The target is an HSF-type DNA-binding domain-containing protein from Arabidopsis.

Target sequence: MDPSSSIARKALDLLKKTYEVVDHPSTNSIISWGHDNKSFIIWDLEGFEKFLLPNILSPGNLGVYASYLKLYGFLKVESEQKWEFADDDFVRGHPELLEKITDRYKIYCQAFCAREGLII

Starting nanobody, numbered sequentially along the chain: QVQLQESGGGLVQAGGSLRLSCAASGTISNILAMGWYRQAPGKERELVAGINGFEGTNYADSVKSRFTISRDNAKNTVYLQMNSLKPEDTAVYYCAAATFTDTLRLYWGQGTQVTVSS

Modelled complex:
Amino acid sequence: MDPSSSIARKALDLLKKTYEVVDHPSTNSIISWGHDNKSFIIWDLEGFEKFLLPNILSPGNLGVYASYLKLYGFLKVESEQKWEFADDDFVRGHPELLEKITDRYKIYCQAFCAREGLII
Amino acid sequence: QVQLQESGGGLVQAGGSLRLSCAASGTISNILAMGWYRQAPGKERELVAGINGFEGTNYADSVKSRFTISRDNAKNTVYLQMNSLKPEDTAVYYCAAATFTDTLRLYWGQGTQVTVSS
């Protein structure tokens, strides 16, 4: 396995786990799909961090989780009591599109490192 | 969030050897690659050697076969073994790590002086 595949695989694991809790009806009071089916909303930030996040990212907290999503290219829309994250390839009913997100992230990391003389 | 501590620089005669160390601490799980860079007076900073998470390495042409980058994962430390040193290798050597918080960027050490006398 090369370094670029490892980068994409780690990102995909986090995104798949995120997709699963967003799409699961039993968690809708905490986290659910946004109105346009191309975003998700965390309605209960404390409940998400305590009960759901450990299965997605361990160790970690809300701040670290948000940092990963922003790094993967998600747009964050925030209000005082909830967070919303959107990406054109994070789409209800189309989990196969998650690989587009991780492929873009991989290419971004490779390009950055190459500009600095580093190979990944 | 990442802190890099360099050591091992100094004064050495041409033909001699030095070993630089760079210990990484803090949030190190996000590091994609680390490297040594150098900057001589009046010159631009240049990559000397890099190492990634799968032991992939690369070197500047001017140091190939003389310098070796390596890693001790147990100590989170990267080393630069510098052999057959030349006066042209005189520079401040900087350790860097490619990592992220909100965006991907390089984090730098404070630098260590290497001076090679003829």

All structures and changes in binding described here are predicted, not measured.

## Trial 1: G35V/T103M/R105H/L106F

The starting nanobody is the first template. Its Gly35 grazes the target's Leu118, and in CDR3, Thr103 has no steady partner, Arg105 brushes target Phe112, and Leu106 rests on Phe112 and Glu116. G35V/T103M/R105H/L106F is predicted to destabilize the complex greatly. No reliable bound arrangement emerges, so no single change can be blamed.

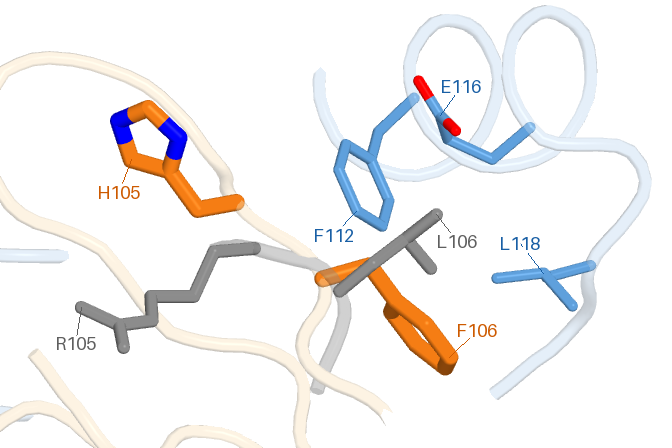
L106F and R105H near target Phe112, Glu116 and Leu118, with old side chains gray, new ones orange and target residues blue. Here and below, any dashes link polar atoms that lie close in one sampled model; only those that persist from model to model count as bonds in the text.

## Trial 2: G50V/F54L/F100R/L106Y

In CDR2, Gly50 skims the target's Leu118 and Phe54 lies against Pro3 and Ser6. In CDR3, Phe100 covers target Tyr68 and Leu71, and Leu106 meets Phe112 and Glu116. Predicted binding deteriorates sharply after these changes. The binder's placement becomes uncertain, and putting a charge against a hydrophobic patch with F100R is one possible cause.

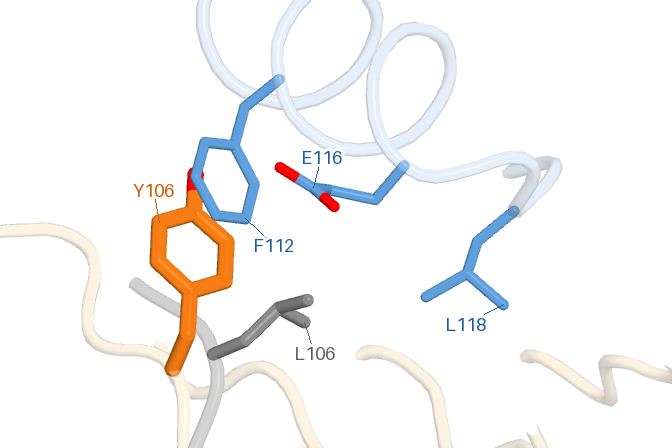
L106Y overlaid on the template's pose, near target Phe112, Glu116 and Leu118.

## Trial 3: F54D

Alone, F54D replaces the ring that touches the target's Pro3 and Ser6. It helps predicted binding, and this variant becomes the template. Asp54 keeps only the Pro3 contact, so the contacts do not explain the gain. Perhaps a small polar side chain suits this spot near the target's N-terminus better than a large nonpolar one.

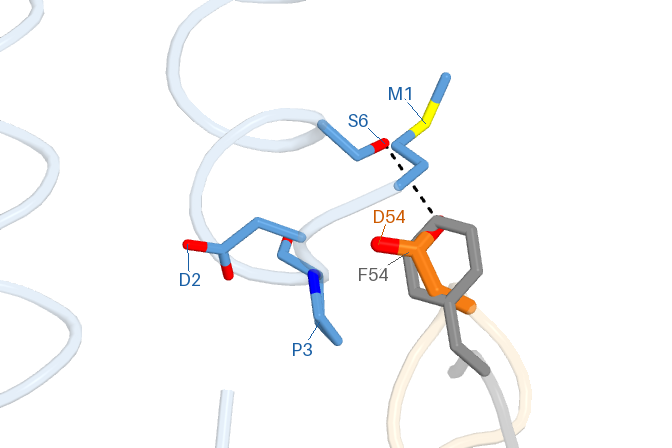
F54D beside target Met1, Asp2, Pro3 and Ser6.

## Trial 4: S29L/L32V/N52S/F100W

Binder Ser29 has no lasting contact, while Leu32 nestles among the target's Ile7, Cys109, Cys113 and Ile120. Asn52 hydrogen-bonds to the target's Ile119 backbone and touches Ile120, and Phe100 meets Ser67, Tyr68 and Leu71. The combination is predicted to be highly unfavorable for binding. The model cannot settle on a pose, possibly because three established contact residues change size together.

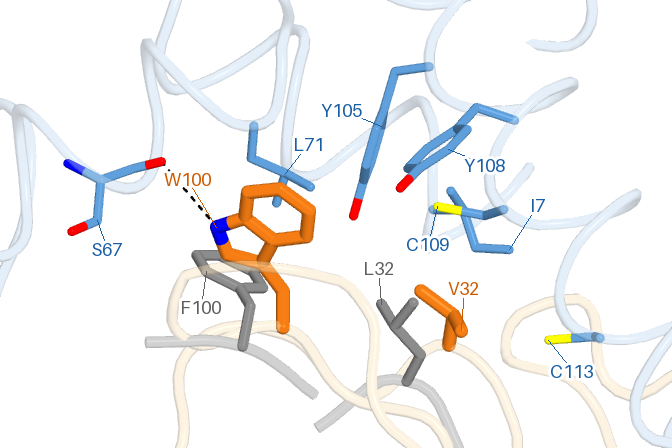
L32V and F100W with target Ile7, Ser67, Leu71, Cys109 and Cys113.

## Trial 5: L32V/G35R/D54F/R105N

Binder Leu32 fills the hydrophobic site around target Ile7 and Cys109, and Asp54 touches Pro3. Gly35 and Arg105 only graze the target's Leu118 and Phe112, respectively. The predicted affinity trails the template's by far, with no dependable pose. D54F undoes the earlier gain, but the starting design binds in the model with Phe54, so the other changes probably contribute.

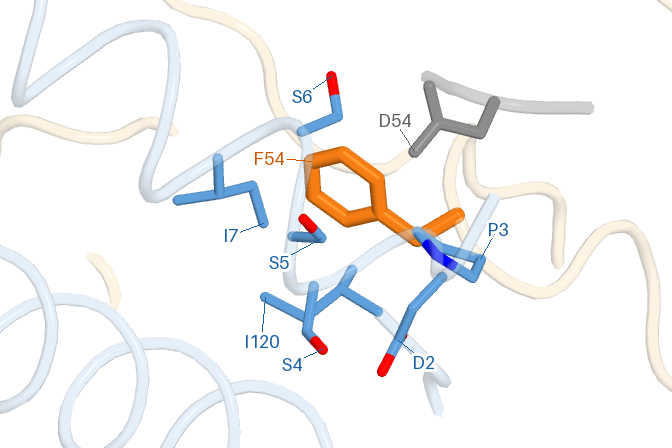
D54F overlaid on the template's pose, near target Asp2, Pro3, Ser6 and Ile7.

## Trial 6: A98L

Ala98, at the base of CDR3, lightly touches the target's Phe112, Cys113 and Leu118. A98L strongly destabilizes the modelled complex, leaving no credible pose. The likely reason is crowding: light contact with three hydrophobic neighbors need not mean there is room for three more carbons.

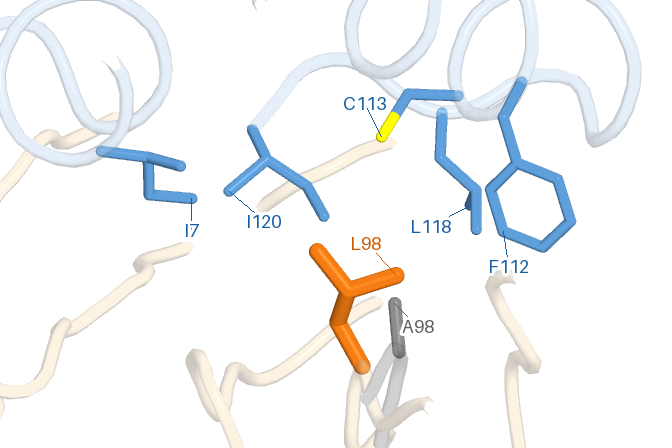
A98L among target Phe112, Cys113, Leu118 and Ile120.

## Trial 7: N30S

In the template, CDR1's Asn30 just reaches the target's Tyr68. Predicted binding deteriorates after N30S. Ser30 has no steady partner, and binder Asn52 loses its packing against target Ile120. Serine may simply be too short to reach the tyrosine.

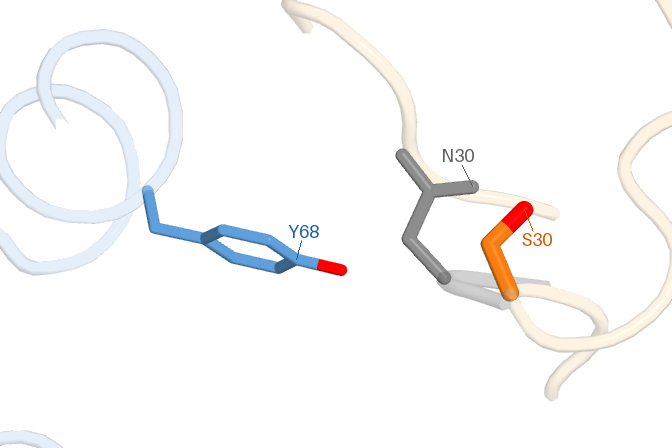
N30S near target Tyr68.

## Trial 8: D54E/F100V/T101S/R105P

Binder Asp54 touches target Pro3, and Phe100 spans Ser67, Tyr68 and Leu71. Thr101 and Arg105 brush the target's Ser67 and Phe112, respectively. This set badly hurts predicted binding. Glu54 adds target Asp2, but Val100 retains only Leu71, and binder Leu104 loses Cys109. Reduced hydrophobic coverage and two neighboring acids are plausible costs, and proline may distort CDR3.

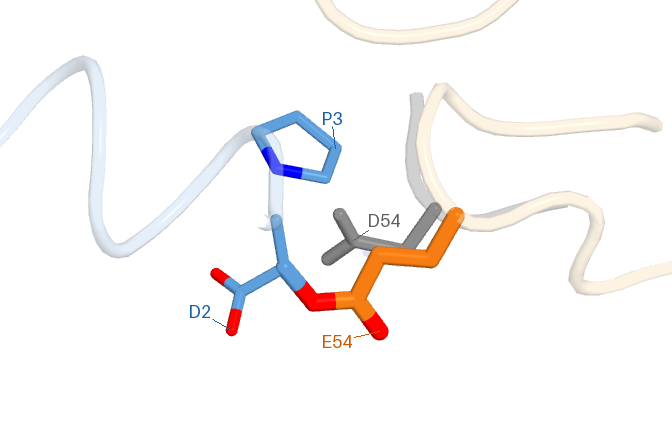
D54E near target Asp2 and Pro3, with the old binder overlaid on the new pose.

## Trial 9: G35S/D54E/D102V/L106F

Binder Gly35 and Asp102 sit just within reach of the target's Leu118 and Ser67, respectively, while Asp54 contacts Pro3 and Leu106 contacts Glu116. These changes are very unfavorable for predicted binding. Without a trustworthy pose, the contacts offer no explanation.

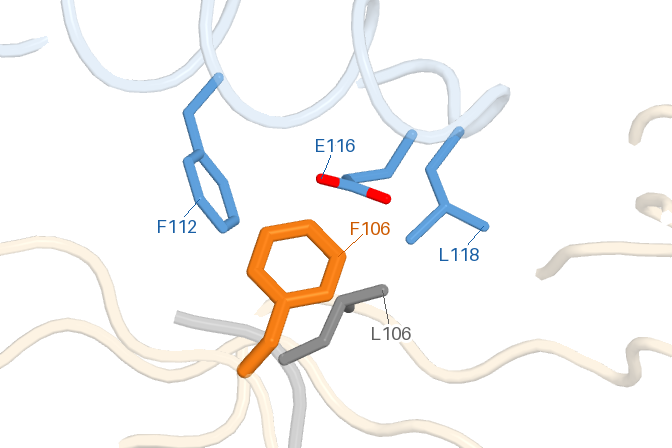
L106F overlaid on the template's pose, near target Phe112, Glu116 and Leu118.

## Trial 10: G50L

Gly50 in CDR2 makes only glancing contact with the target's Leu118. The affinity predicted for G50L falls far below the template's, and no convincing complex forms. Having no side chain probably lets the target's C-terminal tail lie close, which would also fit the result with G50V in trial 2.

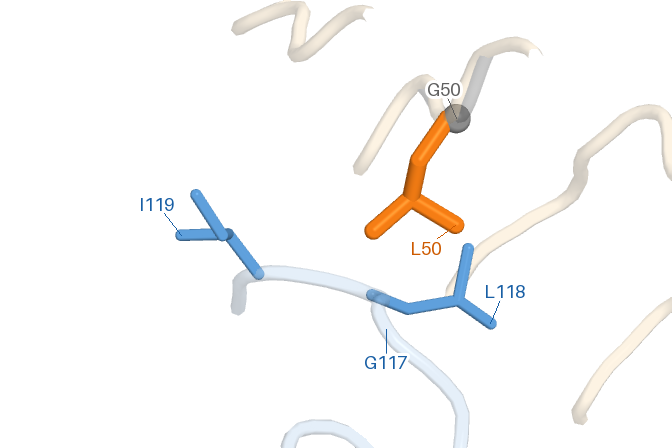
G50L overlaid on the template's pose, near target Gly117, Leu118 and Ile119.

## Trial 11: L32F/G35H/D54H/L106I

Binder Leu32 sits among the target's Ile7, Cys109, Cys113 and Ile120. Gly35 skims target Leu118, Asp54 meets Pro3, and Leu106 meets Glu116. The changes are predicted to destabilize the complex severely. No pose is well supported; rings at positions 32 and 35 may overfill the space.

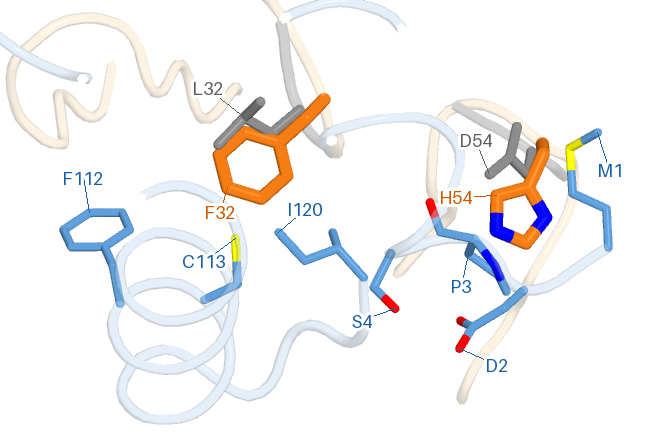
L32F and D54H overlaid on the template's pose, near target Pro3, Phe112, Cys113 and Ile120.

## Trial 12: L32Y/G35L/N52H/L106I

Binder Leu32, Gly35 and Leu106 have the same partners as in the previous trial, and Asn52 holds the target's Ile119 backbone and touches Ile120. Modelled binding deteriorates steeply, again without a reliable pose. Added bulk or a disrupted hydrogen bond could be responsible, but the effects cannot be separated.

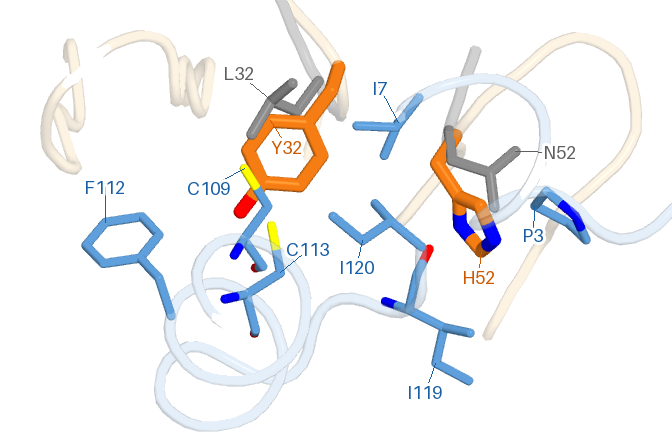
L32Y and N52H overlaid on the template's pose, near target Ile7, Cys109, Ile119 and Ile120.

## Trial 13: S29L

Ser29 in CDR1 has no consistent target contact. S29L neither clearly helps nor hurts predicted binding, and the template keeps serine. Leu29 rests on the target's Val64 and Tyr68, and its backbone hydrogen-bonds to Tyr68. Extra contacts need not bring a gain, perhaps because these remain partly exposed.

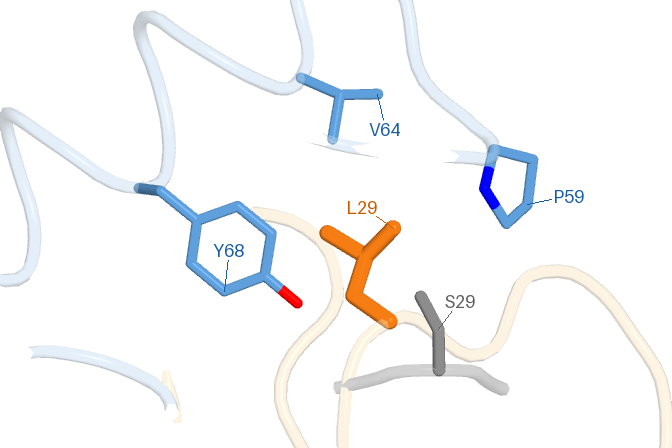
S29L near target Pro59, Val64 and Tyr68.

## Trial 14: G35S

G35S alone adds a small side chain where the binder grazes target Leu118. It is strongly unfavorable for predicted binding. Ser35 still only grazes Leu118, but binder Leu32 loses target Cys109 and Cys113, and Asn52 loses its hydrogen bond to Ile119. New contacts, including a salt bridge from binder Asp54 to target Lys10, do not compensate. Even serine appears to disturb the fit, consistent with the losses in every variant that replaces Gly35.

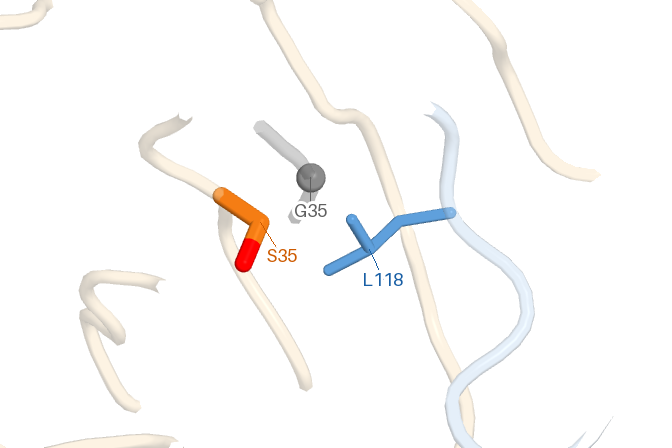
G35S beside target Leu118.

## Trial 15: N30M/L32I/T101S/R105L

Binder Asn30, Thr101 and Arg105 lightly touch the target's Tyr68, Ser67 and Phe112, respectively, and Leu32 contacts Ile7, Cys109, Cys113 and Ile120. The predicted affinity exceeds the template's, and all four changes are carried forward.

Met30 spreads over target Ser67, Tyr68 and Leu71, while Ile32 keeps all of leucine's partners except Ile120. Ser101 has no steady contact, and Leu105 still just brushes Phe112. Binder Ser29, Asp54 and Ala98 gain contacts with target Tyr68, Ser6 and Phe112, respectively, whereas Ala33 loses Leu118 and Phe100 loses Tyr68. Methionine's long nonpolar reach is a plausible contributor, fitting the loss with the shorter serine, but it is not tested alone.

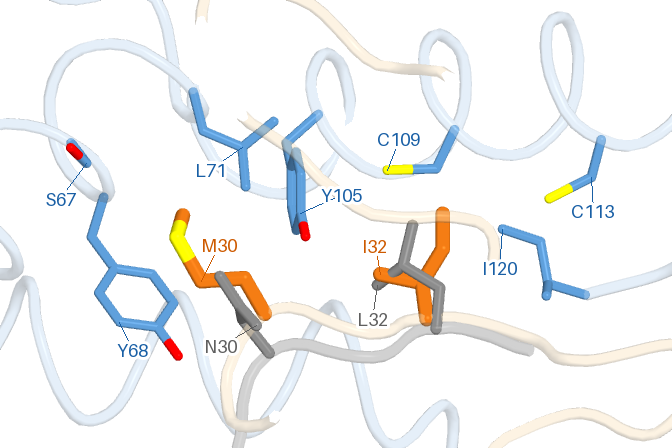
L32I and N30M with target Ser67, Tyr68, Leu71, Cys109 and Cys113.

## Trial 16: S29Y/N52K/G56R/T57L

In the new template, Ser29 hydrogen-bonds to the target's Lys10 and Tyr68. Asn52 binds the target's Ile119 backbone and touches Ile120, while Gly56 and Thr57 skim Ile119. These changes greatly destabilize the predicted complex, leaving its arrangement uncertain. Two long, positive side chains may fit poorly beside the hydrophobic tail.

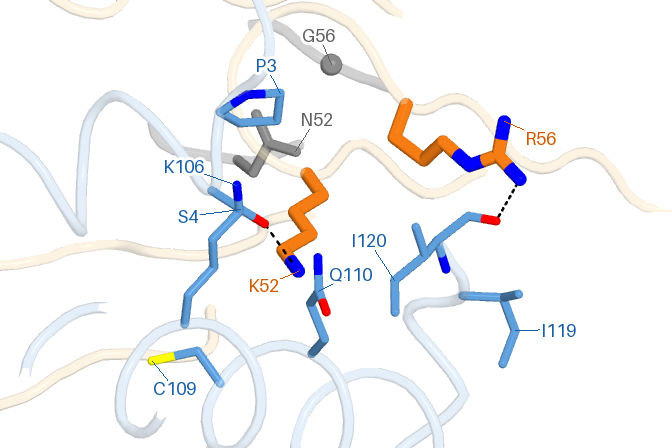
N52K and G56R near target Pro3, Lys106, Ile119 and Ile120.

## Trial 17: D102P

Asp102 in CDR3 now forms a salt bridge with the target's Lys70. Predicted binding deteriorates greatly after D102P. Pro102 leans on target Tyr68 instead, binder Ser29 loses its backbone hydrogen bonds to Lys10 and Tyr68, and Met30 loses Ser67, despite a few new contacts elsewhere. Both the missing charge and proline's rigid backbone could account for the loss.

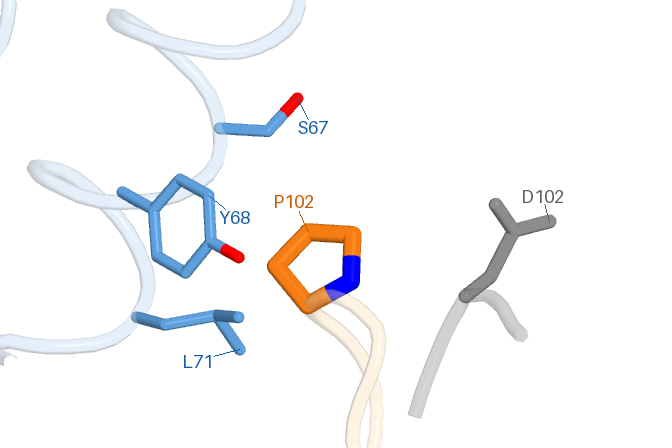
D102P near target Ser67, Tyr68 and Leu71, with the old binder overlaid on the new pose.

## Trial 18: I32L/D54Y/L104F/L106V

Binder Ile32 contacts target Ile7, Cys109 and Cys113, and Asp54 hydrogen-bonds to Ser6. Leu104 lies among the target's Leu71, Tyr108, Cys109 and Phe112, and Leu106 rests on Phe112 and Glu116. This combination hurts predicted binding heavily.

The binder shifts: Leu32 moves to target Leu71 and Ile120, Tyr54 moves to Ile7 and Lys10, Phe104 trades Cys109 for Ile120, and Val106 hardly reaches Phe112. Binder Ser29 and Thr103 also lose hydrogen bonds. The larger rings may force this rearrangement, though no change is isolated.

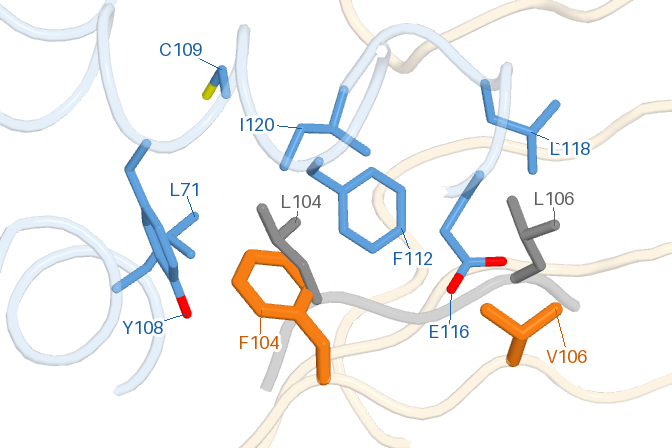
L104F and L106V with target Leu71, Tyr108, Phe112, Glu116 and Ile120.

## What the predictions favor

The best design carries N30M/L32I/F54D/T101S/R105L. It has a confidently modelled interface and is predicted to bind far better than the starting nanobody.

Final sequence: QVQLQESGGGLVQAGGSLRLSCAASGTISMIIAMGWYRQAPGKERELVAGINGDEGTNYADSVKSRFTISRDNAKNTVYLQMNSLKPEDTAVYYCAAATFSDTLLLYWGQGTQVTVSS

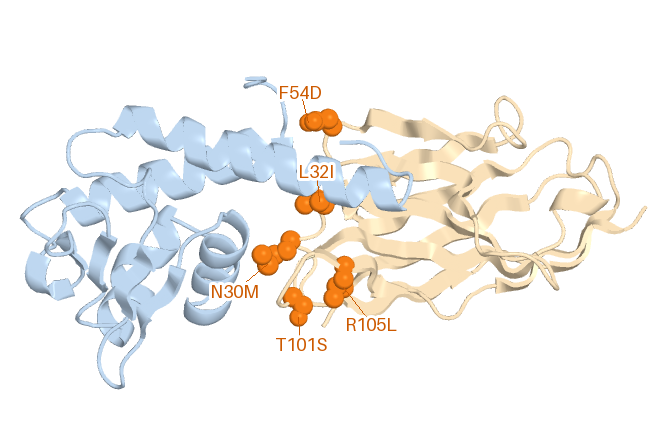
The final complex, with the target pale blue, the binder pale orange and side chains that differ from the start as orange spheres.

The predictions favor well-fitted hydrophobic side chains against the target's helices. Binder Met30 and Phe100 cover the surface around target Ser67 and Leu71, Ile32 fits against Ile7 and the two cysteines, and Leu104 and Leu106 lie along the helix running from Tyr108 to Glu116.

Polar contacts surround this core. Binder Tyr37, Asn52 and Asn58 hydrogen-bond to the backbone of target Glu116, Ile119 and Gly117, respectively. Binder Ser29 bonds to target Lys10 and Tyr68, Asp54 to Ser6, Asp102 to Lys70 and Thr103 to Tyr108, although several of these positions are never varied alone.

Single changes give the firmest guidance. They favor aspartate over phenylalanine at binder position 54, and argue against serine at 30 or proline at 102. Above all, they favor leaving Gly35, Gly50 and Ala98 small, where the target's Leu118 appears to need the room.